# An antibody Fv against the helical face of a chitobiose enzyme IIA

An isoleucine stood out from a helix at the centre of this site, with a glycine one turn away on either side leaving its bulk exposed. It belonged to the target, the N,N'-diacetylchitobiose-specific phosphotransferase enzyme IIA component from Gammaproteobacteria. Every structure and binding outcome described here was computed, and none was measured in an experiment.

Target sequence: MELEEQVMGIIINAGQSRSLCYEALSCAKEGDFDAADAKMKEATHFSREAHLVQTQLIEADEGEGKTKMTLVRFTPRTI

Starting Fv: VH: EVKLQESGPSLVKPSQTLSLTCSVTGDFFADVNWSWIRQFPGNRLEYMGFVLDTGETKYNPSLKSRISITRDTSKNQYYLDLNSVTTEDTAVYYCANLLMDYWGQGTTVTVSS VL: DIELTQSPATLSVTPGNSVSISCRASQSILSSSEYEYLFWYQQKSHESPRLLIKYVKTLESGIPSRFSGSGSGTDFTLSINSVETEDLAVYFCQQFKHYHLTFGGGTKLEIK

In silico complex, binder last:
Amino acid sequence: MELEEQVMGIIINAGQSRSLCYEALSCAKEGDFDAADAKMKEATHFSREAHLVQTQLIEADEGEGKTKMTLVRFTPRTI
Amino acid sequence: EVKLQESGPSLVKPSQTLSLTCSVTGDFFADVNWSWIRQFPGNRLEYMGFVLDTGETKYNPSLKSRISITRDTSKNQYYLDLNSVTTEDTAVYYCANLLMDYWGQGTTVTVSS
Amino acid sequence: DIELTQSPATLSVTPGNSVSISCRASQSILSSSEYEYLFWYQQKSHESPRLLIKYVKTLESGIPSRFSGSGSGTDFTLSINSVETEDLAVYFCQQFKHYHLTFGGGTKLEIK
Repeated sequence: MELEEQVMGIIINAGQSRSLCYEALSCAKEGDFDAADAKMKEATHFSREAHLVQTQLIEADEGEGKTKMTLVRFTPRTI
Repeated sequence: EVKLQESGPSLVKPSQTLSLTCSVTGDFFADVNWSWIRQFPGNRLEYMGFVLDTGETKYNPSLKSRISITRDTSKNQYYLDLNSVTTEDTAVYYCANLLMDYWGQGTTVTVSS
Repeated sequence: DIELTQSPATLSVTPGNSVSISCRASQSILSSSEYEYLFWYQQKSHESPRLLIKYVKTLESGIPSRFSGSGSGTDFTLSINSVETEDLAVYFCQQFKHYHLTFGGGTKLEIK
């Protein structure tokens, strides 16, 4: 249960960070740079949340065995 | 600007499968996580589930045996299939992004003989 | 699942007055991050819901400043200062803790 939630957490937070980056780009294309900056700050938050969960999984994996393929699949993507 | 549009039948018979499509157009439409939500008569909203850009899904436990959410990124389309419908599945169906700051217009589906 | 209970179910107000809508969670939605994933939506008749407030108190772009949010843990409030006739709508809270999304039952705001 905790592993499945942690894995889902990485996917959701990384995906949300990516979506917010796209929203920020859309705002910038329309000339709304304040909205773009706000969206990028929000994206940074989700990227940090994904990294935090990933770090927790790496620490747990070192103590209990391998979940390495799962971590590789869910590493956050950035623009 | 991003636009979402639901499409599908407005009338479905009991025991059949309800199939809906969400079409996404606008400035960005790739690598976005999508949700389905429905609204019953009387205004109650129910979150149905999501599909991530990776293809992973998570469903409302009350629906998990009947629901399937899939995507076709080449068409920017996302699909809802709800099996074995009853009159209690009569609702307005919405697609939205994961945090629901973009919503479609909604499509009314009536389940009736 | 985290259940959200909104109160009141219906609220009548004279324009210019202020109102508050309560959303109570069955479990704390406070996380270790600085963000609590509690959101407020407005739905006018024959329209899709519209995001008003994200993360308890952050006003969405384009939303009038008379709307505000507050609270933490299990108790959250949407406030509308100096209600206008265009605020006639149903208001929903929504939470996103542990990737289980649930909505409150809604509060209908009526204008006297």

Numbering is sequential along each chain. Binder residues are marked heavy or light, and unmarked residues are the target's.

The isoleucine was I12, which formed a greasy patch with M8 and I11. At the start, heavy F50, heavy L52 and light Y99 covered this patch. Farther along the helix, heavy D53 paired with R18 and heavy F28 lay against Y22, while light-chain tyrosines met E42, H45 and F46. Each candidate was made from the incumbent, the best design up to that point, and compared with it.

## The light CDR3 tyrosine beside G9

Should the binder carry heavy D31S, heavy Y102E and light Y99E, the prediction ran, its affinity would fall. No reliable pose emerged, so only the old contacts offered clues. Light Y99 had covered G9 and I12, and heavy Y102 had rested on E23. Glutamates there would put charge against a nonpolar surface and beside another acid.

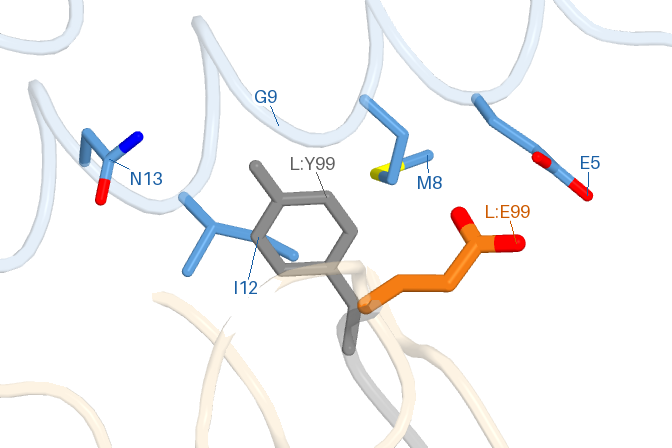
Light Y99E beside E5, G9 and I12, with the old side chain gray, the new one orange and target residues blue. Each close-up shows one of several predicted models, with close polar atoms joined by dashes; a bond that most other predictions lack is treated as absent in the text.

Judged against the incumbent, heavy F28Q, light Y35R and light Y99E conferred greatly diminished predicted binding. This candidate could not be placed with confidence either. It gave up the rings that had met Y22, H45 and I12, plausibly too much aromatic surface to lose at once.

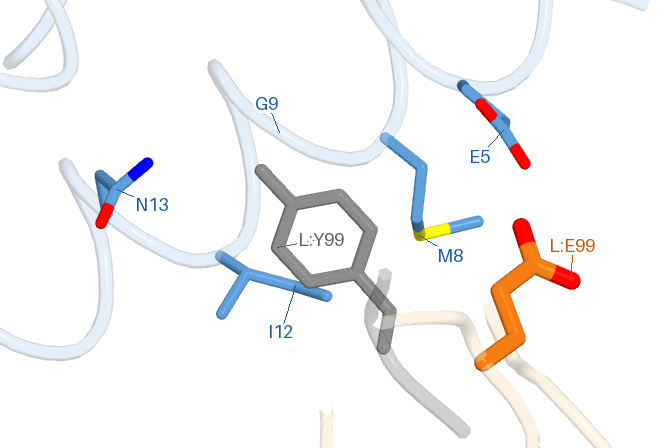
Light Y99E near E5, G9 and I12, with the variant overlaid on the earlier pose.

Following heavy D31E, heavy L99I and light Y99S, the binder was predicted to bind about as strongly as before. Light S99 only grazed M8 and I12, but heavy E31 reached Y22 and made a backbone hydrogen bond with S19, and heavy I99 kept the contacts with Q16 and F46. New hydrogen bonds to Q16, E49 and Q56 may have offset the losses. The light CDR3 tyrosine was thus dispensable in this setting, and the starting design remained the incumbent.

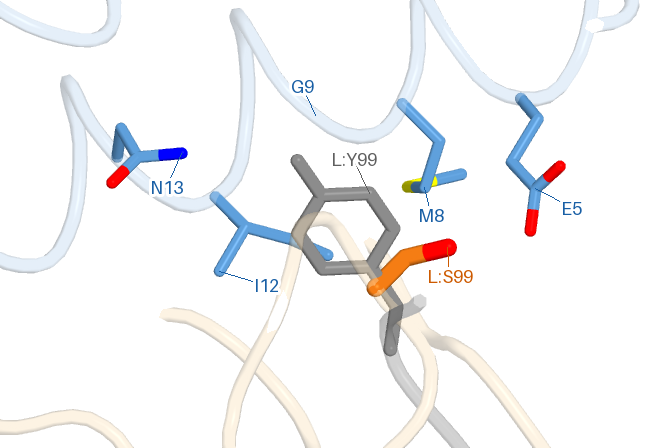
Light Y99S facing M8, G9 and I12.

## The heavy loops from I11 to E23

The variant with heavy D31V, T54K and D101S was expected to gain affinity, and it became the incumbent. Heavy D101 had sat close to E23, so the neutral serine probably relieved a repulsion. Heavy V31 merely brushed S19. Heavy K54 traded packing on I11 for a place near the like-charged R18, which hardly explained a gain.

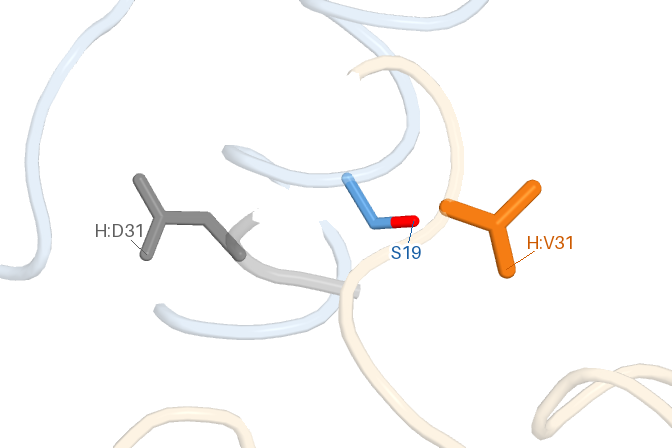
Heavy D31V next to S19, with the old binder overlaid on the new pose.

With heavy F29T, L52S, N97S and L98R, computed affinity fell. Heavy F29, by then the ring against Y22, lost that contact as threonine, although heavy F28 stepped in. Heavy S52 scarcely reached I11, where leucine had covered both I11 and I12. Heavy R98 did pack on I12, but a charged side chain was probably a poor substitute on this patch.

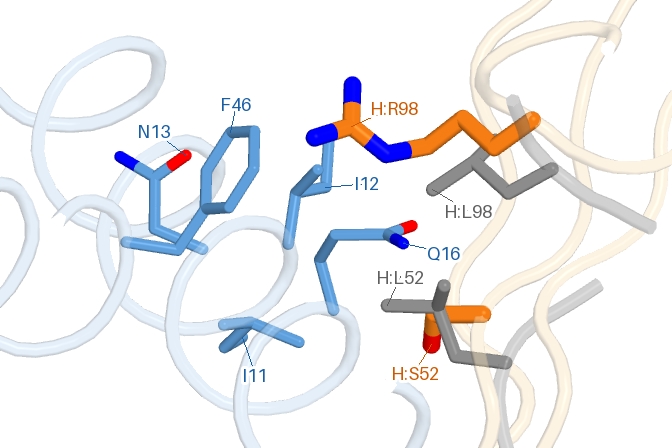
Heavy L98R and L52S around I11, I12 and Q16.

Were the binder to carry heavy V32G, N33D and K54T with light H100P, its predicted affinity would drop steeply. The model found no convincing pose. Heavy N33 had hydrogen-bonded to the backbone of G15, and aspartate lacks the amide needed to donate such a bond. The new glycine and proline may also have disturbed their loops.

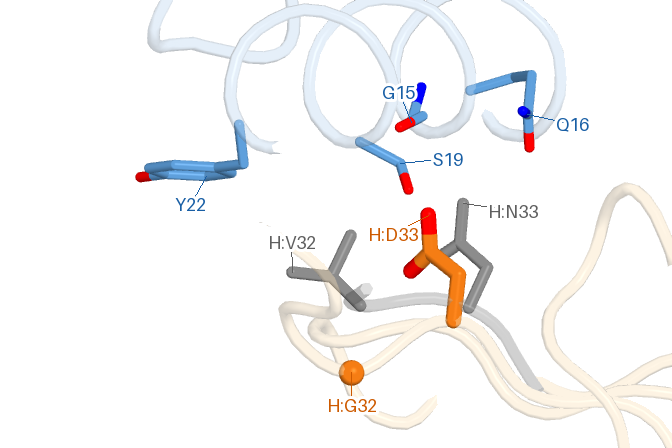
Heavy N33D and V32G near G15, Q16 and S19, with the variant overlaid on the earlier pose.

Against the incumbent, heavy L52R, light E34L and light Y37W gave much weaker modelled binding, again with no trustworthy pose. The edits put a charge at I11 and I12, removed the salt bridge from light E34 to R48, and replaced a tyrosine that had hydrogen-bonded to H45 and packed on F46. Any of these could have been costly.

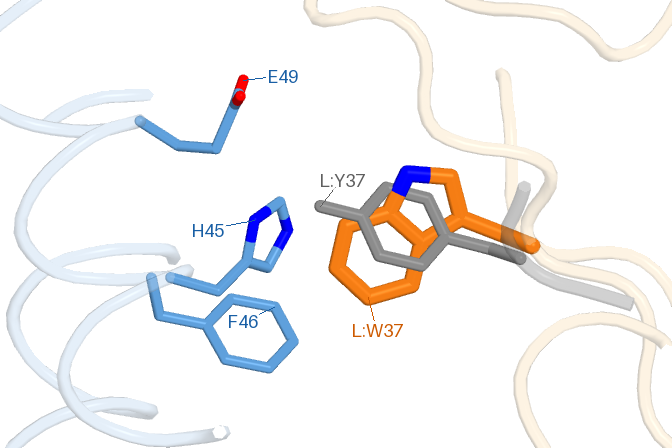
Light Y37W by H45, F46 and E49, with the variant overlaid on the earlier pose.

After heavy V31T, N33Q and L52V with light L101V, the binder was predicted to bind more strongly, and all four edits were carried forward. Heavy Q33, one methylene longer than asparagine, hydrogen-bonded to the backbone of I12 instead of G15 and packed on both residues. That closer fit was the likeliest source of the gain, though it was never tested alone. Heavy V52 kept I11 but let go of I12, and the other new side chains made little or no contact.

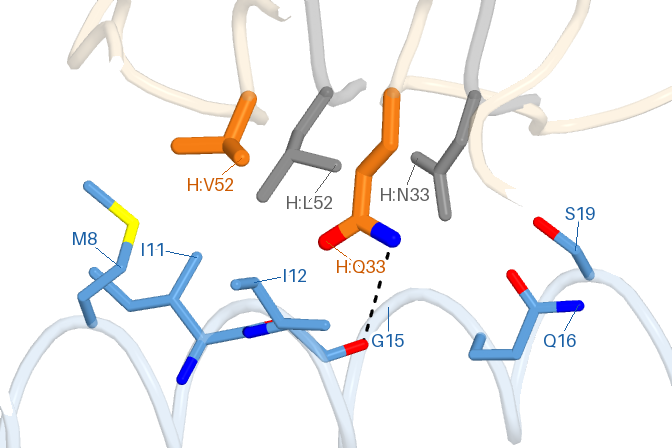
Heavy N33Q and L52V along I11, I12 and G15.

The candidate with heavy A30W, heavy L98H and light Y35H was expected to lose a great deal of affinity. Each new ring found partners: heavy W30 at S19 and Y22, heavy H98 at I12 and Q16, and light H35 at H45. Yet the pose shifted, and heavy Q33 lost its backbone bond and its packing on G15. The added bulk may have unseated the binder.

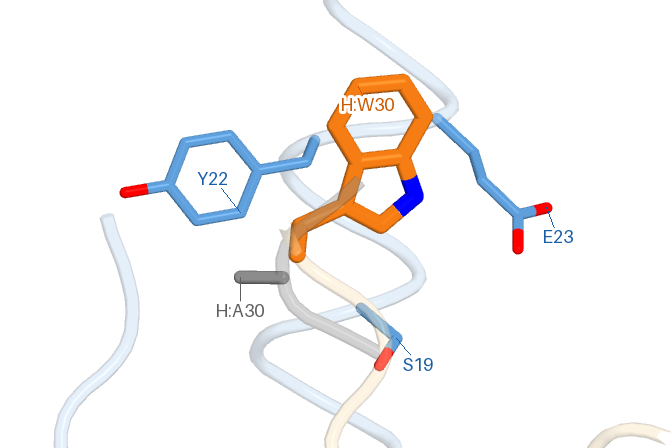
Heavy A30W against S19, Y22 and E23.

With heavy T31V, heavy V52L and light H100F, predicted affinity rose, and this candidate took over as incumbent. The restored heavy L52 spanned M8, I11 and I12, whereas valine had reached only I11. Heavy CDR1 also settled differently, with heavy F29 on Y22, heavy V32 on G15 and a backbone hydrogen bond between heavy A30 and S19. Heavy V31 still only skimmed S19, and light F100 had no lasting contact, so any effect of theirs was probably indirect.

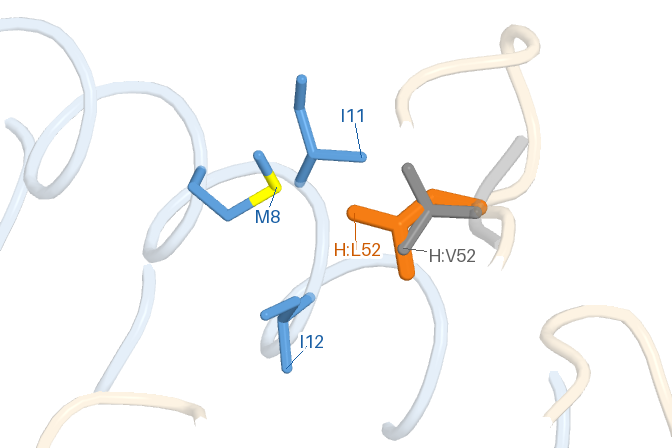
Heavy V52L over M8, I11 and I12.

If the binder carried heavy F29I, V31F and D53P, its affinity was predicted to fall. Heavy I29 left Y22, although heavy F31 and heavy F28 now packed there. Heavy F31 also lay against R18, but the proline abolished the salt bridge to that arginine, and the bond from heavy A30 to S19 disappeared. Aromatic packing apparently did not repay these losses.

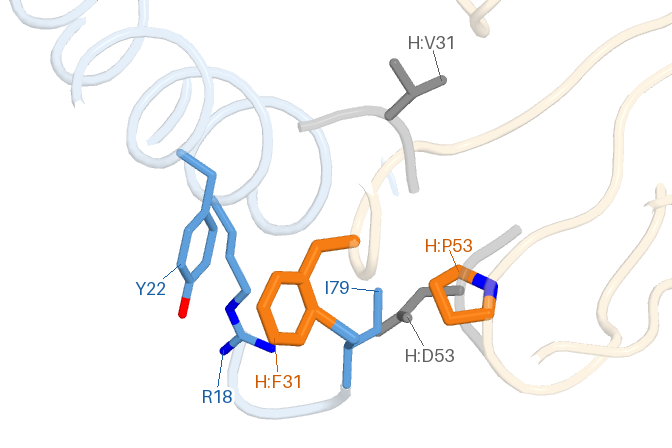
Heavy V31F and D53P near R18 and Y22, with the old binder overlaid on the new pose.

Relative to the incumbent, heavy A30T, L52K and Y102F with light F96Y conferred sharply reduced predicted binding. Heavy T30 kept the S19 bond and added packing on Y22 and E23, but heavy F102 had no hydroxyl to offer E23. The greasy patch was also less well covered: heavy K52 held only I11, light Y96 drew back from I12, and heavy F50 and heavy L98 lost M8 and I12 respectively.

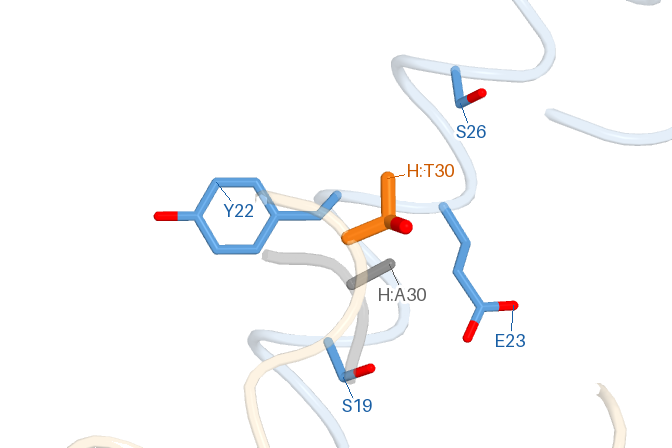
Heavy A30T beside S19, Y22 and E23.

Following heavy A30V, L52K, T57I and Y102S, modelled binding was far weaker. Heavy K52 hydrogen-bonded to the backbone of I11 but again abandoned M8 and I12. Heavy V30 exchanged the S19 bond for packing on Y22, heavy S102 fell short of E23, and heavy I57 stayed at the fringe of M8. The lysine's new bond seemed small return for the lost nonpolar cover.

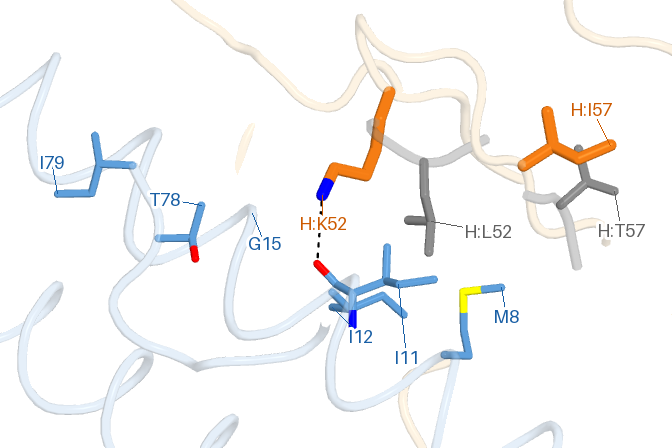
Heavy L52K and T57I near M8, I11 and I12.

## Between I12 and the H45 edge

The variant bearing heavy L98P, light Y35D and light Y99H was predicted to lose affinity heavily. Light D35 made an attractive salt bridge with R48 and a hydrogen bond to H45, while light H99 kept G9 and I12 but not E5. However, heavy P98 left I12 and the binder moved, breaking the heavy Q33 backbone bond and the heavy D53 salt bridge. Gains at the edge apparently could not cover losses at the centre.

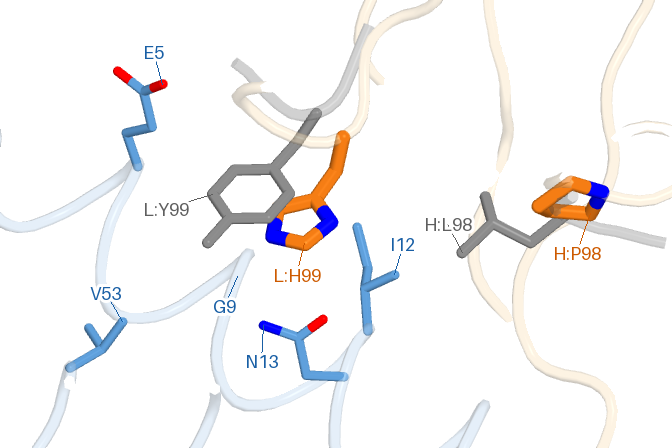
Light Y99H and heavy L98P around E5, G9 and I12.

With heavy A30V, heavy L98F and light Y35G, computed affinity fell a long way. Heavy V30 lost the S19 bond, and light G35 had no side chain to lay on H45. Heavy F98 still packed on I12, but light F96 no longer did, which suggested that the larger ring had crowded out its neighbour.

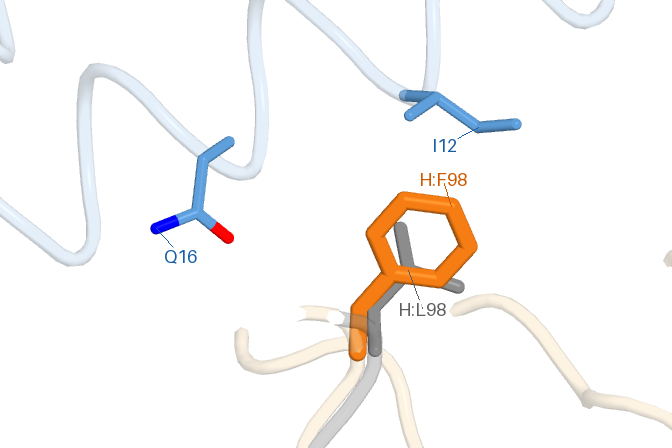
Heavy L98F next to I12 and Q16.

Should the binder carry heavy F29P, D53K and T57L with light Y37F, a large fall in affinity was expected. Heavy K53 turned the attraction to R18 into a meeting of like charges, and heavy P29 gave up Y22. Light F37 stayed on F46 but could not hydrogen-bond to H45, while heavy L57 remained marginal at M8. The bonds from heavy Q33 to I12 and heavy Y102 to E23 vanished too.

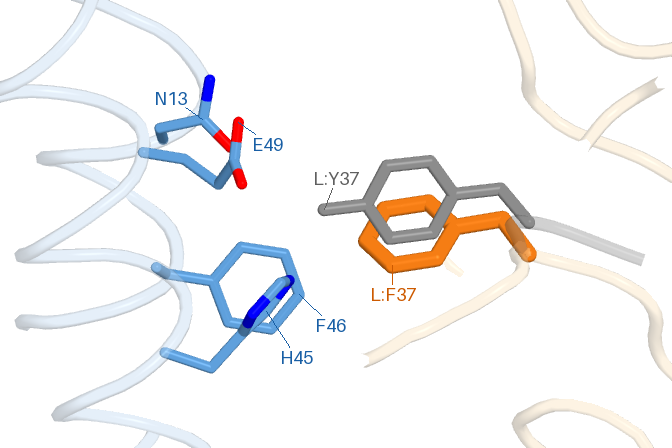
Light Y37F facing H45 and F46.

Judged against the incumbent, heavy V32F, E56P and L99F with light Y35N made little difference to predicted binding, and the incumbent stayed. Heavy F32 extended from G15 to R18 and S19, heavy F99 added I12 to Q16 and F46, and light N35 swapped packing on H45 for a hydrogen bond to E49. The broader packing may have balanced the loss of the heavy Q33 bond and the retreat of heavy P56 from I11.

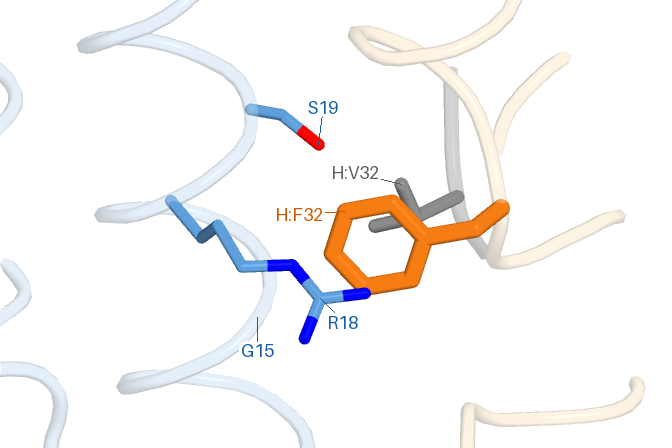
Heavy V32F across G15, R18 and S19.

After light S33N, Y35Q and Y99I, the binder was predicted to bind much more weakly. Light N33 hydrogen-bonded to E49, light Q35 stayed on H45, and light I99 kept I12 while exchanging E5 and G9 for M8. The pose shifted and heavy Q33 lost its backbone bond, but the contacts did not fully explain so large a drop.

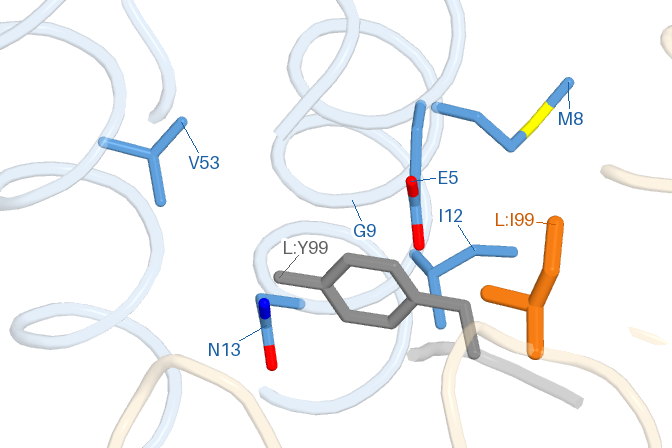
Light Y99I among E5, M8, G9 and I12.

## The whole interface

The best design was the tenth candidate, with far better predicted binding than the start and a moderately confident modelled interface. It differed from the start by heavy D31V, N33Q, T54K and D101S and by light H100F and L101V.

Final Fv: VH: EVKLQESGPSLVKPSQTLSLTCSVTGDFFAVVQWSWIRQFPGNRLEYMGFVLDKGETKYNPSLKSRISITRDTSKNQYYLDLNSVTTEDTAVYYCANLLMSYWGQGTTVTVSS VL: DIELTQSPATLSVTPGNSVSISCRASQSILSSSEYEYLFWYQQKSHESPRLLIKYVKTLESGIPSRFSGSGSGTDFTLSINSVETEDLAVYFCQQFKHYFVTFGGGTKLEIK

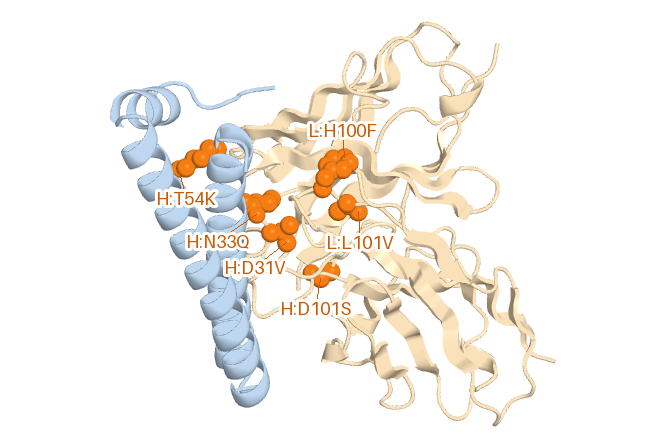
The final complex, with the target pale blue, the binder pale orange and the side chains that differ from the start as orange spheres.

Because edits always came in groups, preferences at single positions remain inferences. The predictions favored nonpolar cover for M8, I11 and I12, supplied by leucines at heavy 52 and 98, phenylalanines at heavy 50 and light 96, and a tyrosine at light 99. They also favored glutamine at heavy 33, reaching the I12 backbone, although one candidate held level without that bond.

Around this centre, the preferred design had an acid at heavy 53 for R18, a ring at heavy 29 for Y22, a small alanine at heavy 30 by S19, and a neutral residue at heavy 101 near E23. Tyrosines at heavy 102, light 37 and light 55 gave hydrogen bonds to E23, H45 and E42, with the light-chain pair and heavy L99 covering F46. Light 35 usually fared best as tyrosine, though asparagine was tolerated once.

The predictions disfavored candidates that put charge on the greasy patch, enlarged heavy 30, replaced heavy L98 or broke the R18 salt bridge. New contacts at the rim did not rescue any candidate whose pose had shifted.